# A minibinder against ureidoglycolate hydrolase

The starting design is an 88-residue minibinder that lays its strands and connecting loops against ureidoglycolate hydrolase.

Target sequence: MIEHQPLQAGSLLDPRLEACGTALREVDDMTLPGEHDAELSFGPGTLRYYVMRIPRRPLRIAAMTRHLNATQCLSSAEARSFWLLLAPPDTKGPVLDASAAWLLRIEAGEGIKLHLGTWHAGPLFDADSASFFNLELSDTNQNDHETLKLNRSIAVELN

Starting binder: MVELSFDEDDKEYLSIQVLYPSDDPSKNRAIEVFIAPDGSYMVIDFTQERPGVASDEFLEALREAAETLDFSDEQRALLRSFLASQSQ

The predicted pose of the binder on its target:
Amino acid sequence: MIEHQPLQAGSLLDPRLEACGTALREVDDMTLPGEHDAELSFGPGTLRYYVMRIPRRPLRIAAMTRHLNATQCLSSAEARSFWLLLAPPDTKGPVLDASAAWLLRIEAGEGIKLHLGTWHAGPLFDADSASFFNLELSDTNQNDHETLKLNRSIAVELN
Amino acid sequence: MVELSFDEDDKEYLSIQVLYPSDDPSKNRAIEVFIAPDGSYMVIDFTQERPGVASDEFLEALREAAETLDFSDEQRALLRSFLASQSQ
Repeated sequence: MIEHQPLQAGSLLDPRLEACGTALREVDDMTLPGEHDAELSFGPGTLRYYVMRIPRRPLRIAAMTRHLNATQCLSSAEARSFWLLLAPPDTKGPVLDASAAWLLRIEAGEGIKLHLGTWHAGPLFDADSASFFNLELSDTNQNDHETLKLNRSIAVELN
Repeated sequence: MVELSFDEDDKEYLSIQVLYPSDDPSKNRAIEVFIAPDGSYMVIDFTQERPGVASDEFLEALREAAETLDFSDEQRALLRSFLASQSQ
């Protein structure tokens, strides 16, 4: 059996991000709207924008989730870095290919918009719990979450 | 019908996954338990934030896993010890 090394994170400048989402990074107030702005798309329903507190989870990932009706947006509510395991939306089952997944680090003061259908796991972080601004639909976790197993678990390092 | 599996590569935890499929795949549910050799554990519901408590439904799925998955003797003993600790 091949032993796989823990994934090391890429940054918001990683070219793999384009297939998975849009970086949310500060711009000067006078900056004109442009193609780097996150383009949001939501299905029918009520938007929900709230601060989500979640507990630490183990840094070994065996399944990923996606949303088809919400371009979910996440950023730290605590001015801390956090990580997401991501795979492109065109990654299909019935079992996800772990080689399609990669680890993204998002810095304090930055965020991410996930494209519709982007596979993700996290937020991951180095604390007992952490809080995040979360934009989605009010029923995303009830009616719009597909979860598939990876063909092997993925160890990650938070660097 | 639930799908049961465990992570054969995890050296730190006995990690067991239960996937509850749905006719609508956007509504399936996955729950995982991570059991340390000392008996401490964590439950992660990937679709809901329900840490730390395993439902009766999930525990029953784990009892099935204890009988059907190809655990080592040590892994099966750890799982059975966990299940015994959850009985009341």

The binder sits on two stretches of the target. Along one, binder Phe34 and Met42 cover target Pro58, binder Asp7 pairs with target Arg60, and binder Phe46 lies against target Arg57 and Ala63. Along the other, the binder loop from Pro25 to Asn28 meets the target between Asn143 and Thr147. All structures and outcomes here are computed predictions, with no affinity measured. Each mutant is built on and compared with the reference, the best design so far.

## The second and third strands and the loop at position 46

E32S shortens a glutamate on the binder's third strand that only grazes target Ala62. Predicted binding is weaker, and Glu32 stays. The mutant cannot be placed reliably on the target, so there are no contacts to explain the loss.

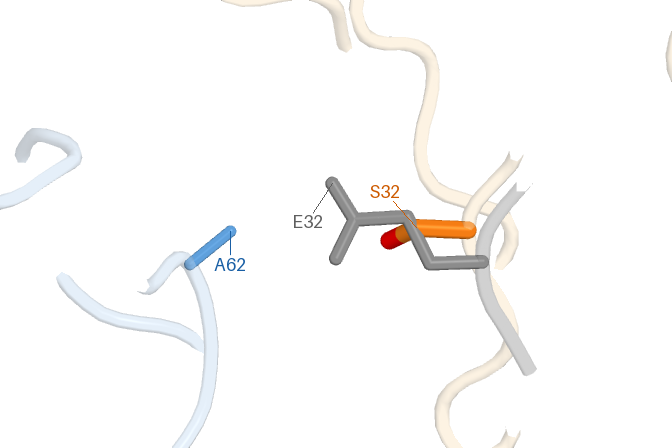
E32S beside target Ala62, with the old side chain in gray, the new one in orange and target residues in blue. These views use one predicted model apiece and draw its polar contacts as dashes; the text counts only contacts that most of the models share.

L19F puts an aromatic ring on the second strand, where leucine just reaches target Thr147. Predicted affinity increases greatly, and this mutant becomes the reference. Phe19 rests against target Leu148 and Lys149, probably covering nonpolar surface that leucine could not reach. Binder Pro25 also gains a backbone hydrogen bond to target Thr147, while some hydrogen bonds elsewhere are lost.

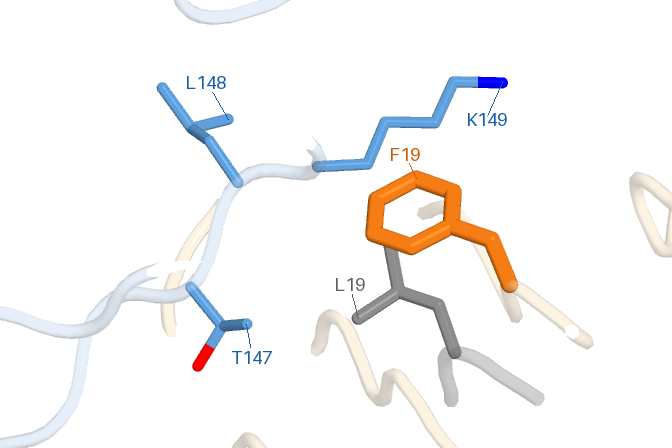
L19F with target Thr147, Leu148 and Lys149.

F46V trims a loop residue whose ring now lies over target Ile61, Ala62 and Ala63, and whose backbone hydrogen-bonds to target Thr65. The result is a better predicted binder, so Val46 joins Phe19 in the reference. Valine keeps the Ala63 and Thr65 contacts, and binder Gln17 now hydrogen-bonds to the backbone of target Ala62. A compact side chain may leave room for that bond to form.

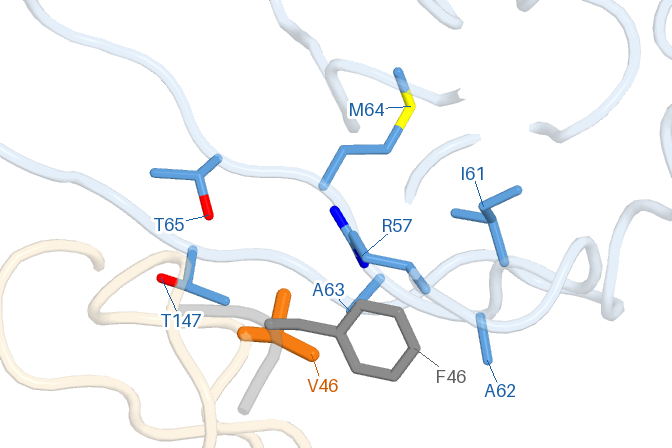
F46V with target Arg57, Ile61 through Thr65, and Thr147.

E32Y returns to the third strand, where the glutamate brushes target Ala62 and Ala63. Predicted affinity decreases sharply. Tyr32 leans on target Pro58, the binder shifts, and target Arg60 trades its salt bridge with binder Asp10 for one with binder Asp9. Since a smaller and a larger neutral residue both fare worse, the glutamate's charge may matter more than its sparse contacts suggest.

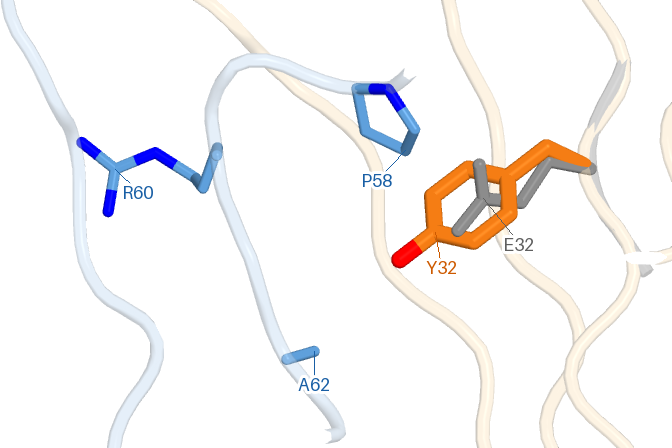
E32Y with target Pro58, Arg60 and Ala62, the old binder superimposed on the new pose.

## Around target Pro58, Arg60 and Thr147

I44Y enlarges a fourth-strand residue that sits against target Arg57 and Pro58. Predicted binding is essentially unchanged, and the reference keeps Ile44. Tyrosine touches only Arg57, so its extra bulk seems to add no useful packing.

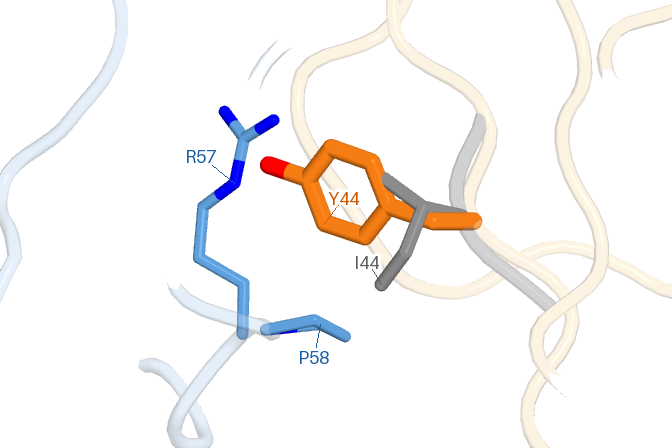
I44Y beside target Arg57 and Pro58.

N28S shortens a loop asparagine that lies against target Thr147 and hydrogen-bonds to its backbone. This mutant is a poorer predicted binder. Serine hardly reaches the threonine, and binder Pro25 loses its backbone bond there too. The longer amide probably holds this loop against the target strand.

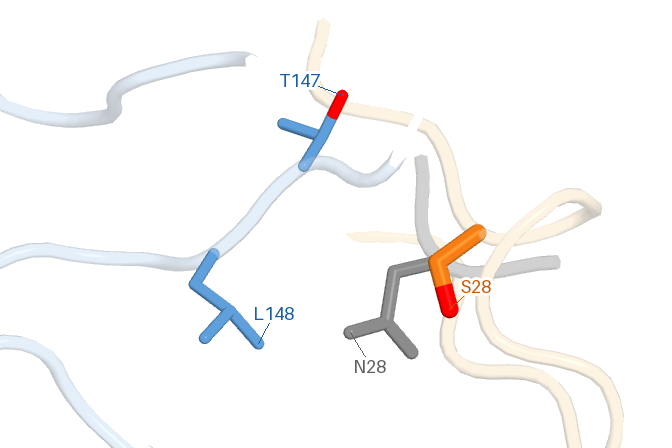
N28S with target Thr147 and Leu148.

D9K reverses the charge of a loop residue in glancing contact with target Arg60. Predicted binding is much weaker. Lys9 only skims the target's Glu3, while binder Asp7 loses packing with target Ser153, and binder Glu49 with target Thr65. A positive charge plausibly disturbs the acidic loop facing Arg60, although the direct contacts say little about so large a loss.

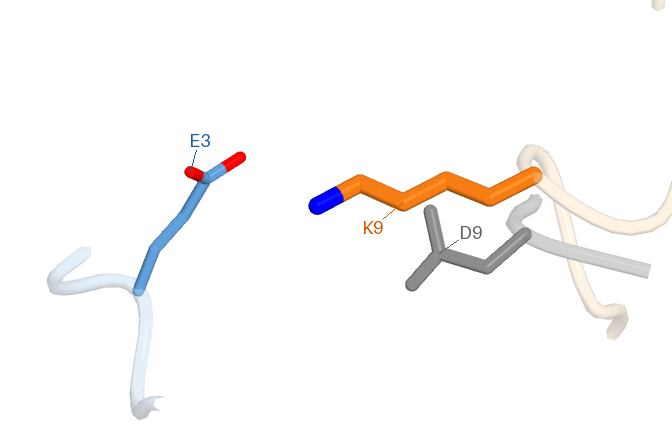
D9K near target Glu3, the old binder superimposed on the new pose.

T47S removes a methyl group from a loop threonine that touches target His145 and hydrogen-bonds to target Thr147. Predicted affinity holds steady, and Thr47 stays. Serine keeps the hydrogen bond without the histidine contact, suggesting that the methyl is dispensable.

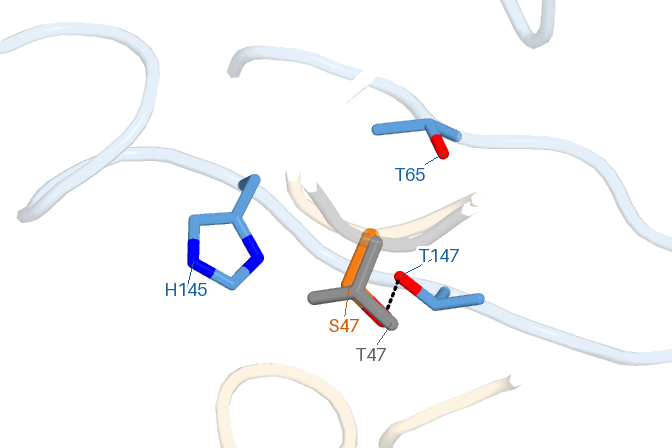
T47S with target Thr65, His145 and Thr147.

F34Y adds a hydroxyl to the third-strand ring covering target Pro58. The mutant is a comparable predicted binder and is not carried forward. Tyr34 keeps the packing and adds a hydrogen bond to the backbone of target Arg60, which may only repay the cost of taking the hydroxyl out of water.

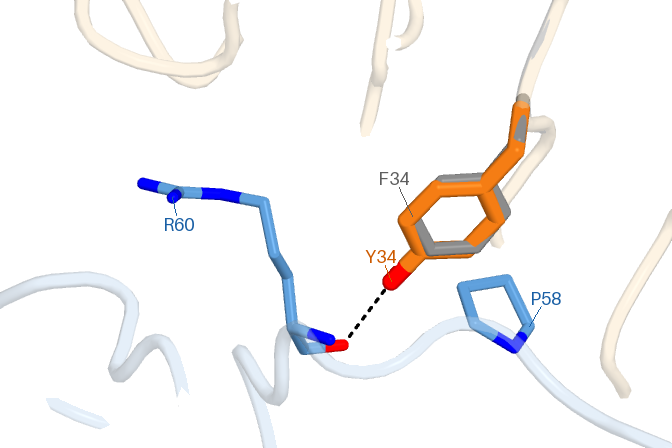
F34Y beside target Pro58 and Arg60.

## Around target Ala62, Thr65 and Asn141

E49H replaces a fifth-strand glutamate that rests on target Thr65 and hydrogen-bonds to target His67 and His120. Predicted affinity decreases. His49 still touches Thr65, and its backbone bonds to target Arg57, but the histidine contacts vanish, as does the bond from binder Val46 to Thr65. A carboxylate is probably the better partner for the target's histidines.

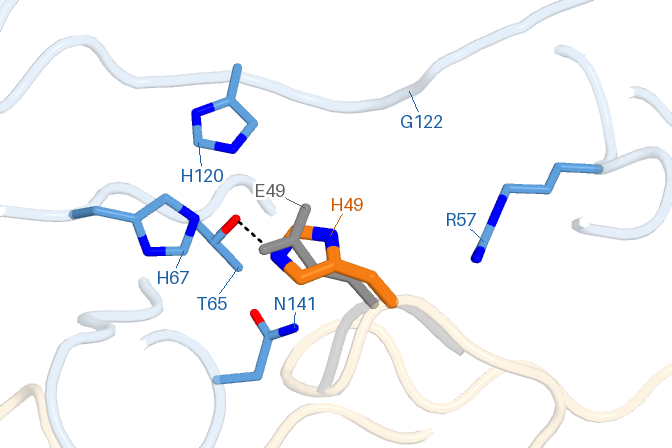
E49H with target Arg57, Thr65, His67 and His120.

Q48M makes a loop residue nonpolar where glutamine hydrogen-bonds to the backbone of target Asn141. There is little difference in predicted binding, and Gln48 remains. Methionine lies against the same asparagine, so packing apparently can stand in for the bond.

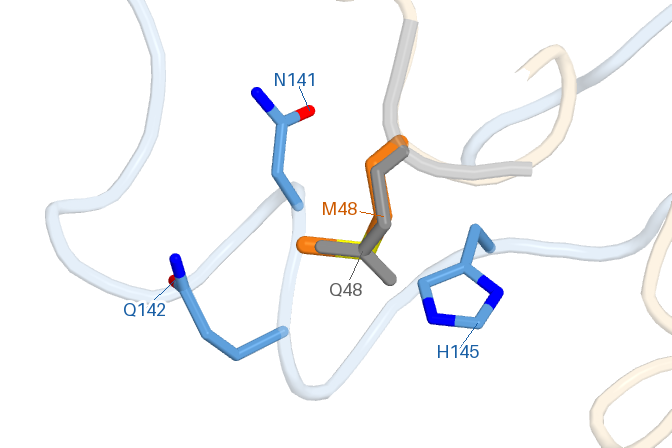
Q48M with target Asn141, Gln142 and His145.

Q17Y swaps in a ring for the second-strand glutamine that bonds to the backbone of target Ala62. This is a far poorer predicted binder. Tyrosine touches target Ala62, Ala63 and Lys149, but the backbone bond is gone, and binder Glu49 lets go of target His67. The ring likely crowds a close polar fit, at a cost its added contacts cannot offset.

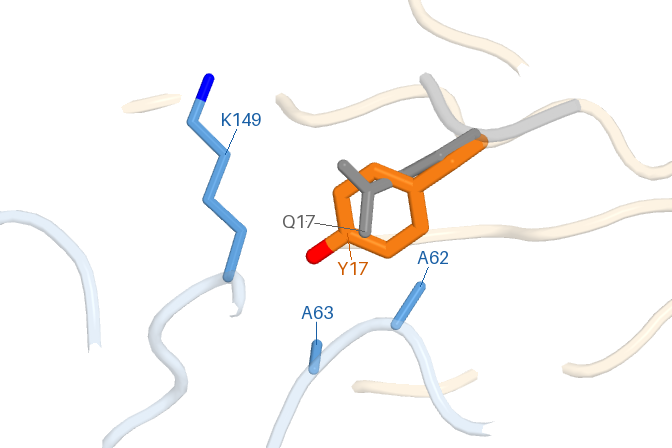
Q17Y with target Ala62, Ala63 and Lys149.

V46H places a polar ring where valine touches target Ala63 and bonds through its backbone to target Thr65. Predicted binding weakens. Histidine keeps those contacts and adds a hydrogen bond to target Arg57, yet binder Gln17, Thr47 and Glu49 lose their bonds to target Ala62, Thr147 and His67, respectively. As with phenylalanine, a ring here seems to interfere with its neighbours.

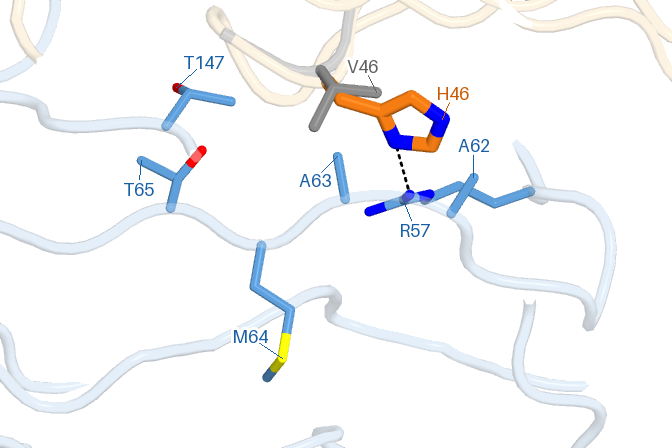
V46H with target Arg57, Ala62 through Thr65, and Thr147.

## Target Glu146, Asn141 and the histidine pair

P25L changes a loop proline that lies on target Glu146 and shares a backbone hydrogen bond with target Thr147. Predicted affinity is about the same, so Pro25 is kept. Leucine retains the Glu146 contact without the bond, which suggests that this bond alone is not essential.

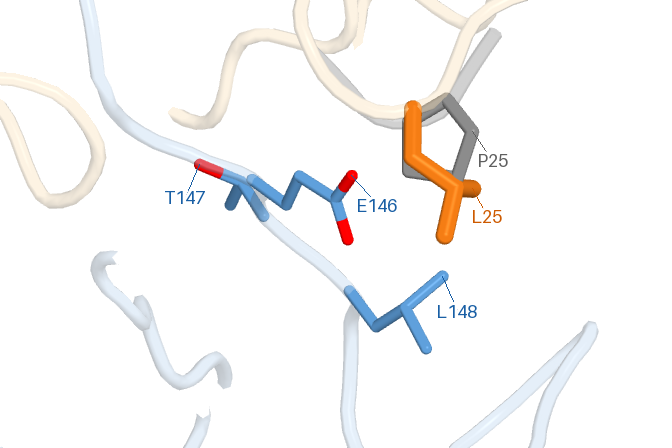
P25L with target Glu146, Thr147 and Leu148.

Q48E introduces a charge at the glutamine bonded to the backbone of target Asn141. Predicted binding is neither stronger nor weaker, and the reference stands. Glu48 bonds to that asparagine through its own backbone, and the position appears to care little about side-chain chemistry.

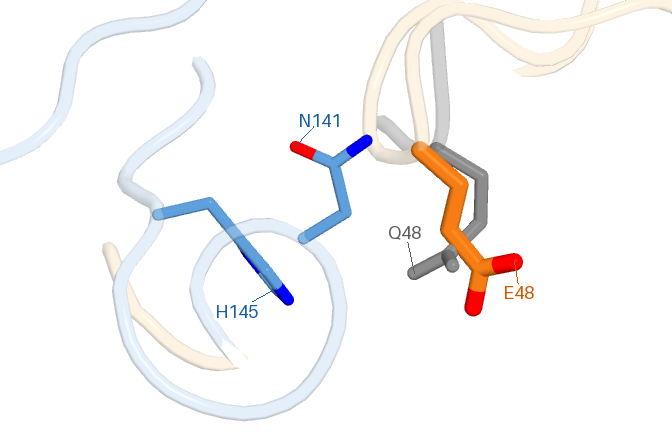
Q48E beside target Asn141 and His145.

E49S shortens the glutamate that spans target Thr65, His67 and His120. A poorer predicted binder results. Serine scarcely meets Thr65 and bonds to neither histidine, and binder Val46 again loses its backbone bond. Together with E49H, this points to a need for both glutamate's reach and its carboxylate.

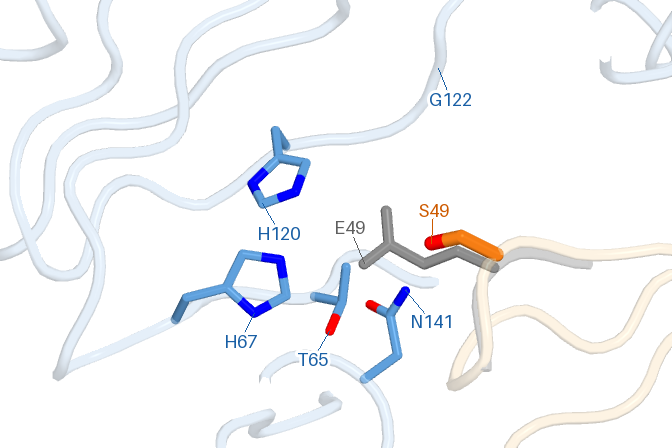
E49S with target Thr65, His67 and His120.

## The whole interface

The best design of the series carries L19F and F46V. Its predicted binding is far stronger than that of the starting design, and its interface is modelled with confidence.

Final binder: MVELSFDEDDKEYLSIQVFYPSDDPSKNRAIEVFIAPDGSYMVIDVTQERPGVASDEFLEALREAAETLDFSDEQRALLRSFLASQSQ

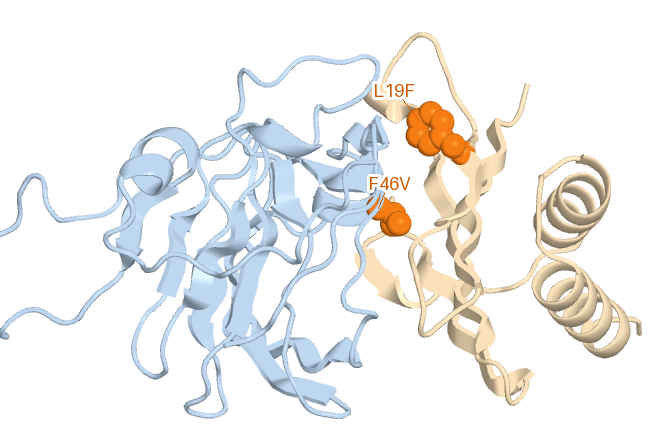
The final complex, with the target in pale blue, the binder in pale orange, and the side chains from L19F and F46V as orange spheres.

The predictions favor an aromatic ring at binder position 19, against target Leu148 and Lys149, and a compact nonpolar residue at position 46, over target Ala63. They also favor polar side chains of the proper reach: binder Gln17 and Asn28 for the backbone of target Ala62 and Thr147, and binder Glu49 for target His67 and His120. Binder Glu32 is best retained, as is the acidic loop of Asp7, Asp9 and Asp10 facing target Arg60.

Binder Phe34, Met42 and Ile44 provide nonpolar cover for target Pro58. Binder positions 25, 34, 44, 47 and 48 accept the changes tried without clear gain. What the predictions disfavor in the binder is a ring at 17, 32, 46 or 49, a short serine at 28, 32 or 49, and a positive charge at 9. In these models, a new contact seldom makes up for disturbing the hydrogen bonds around target Ala62, Thr65 and His67.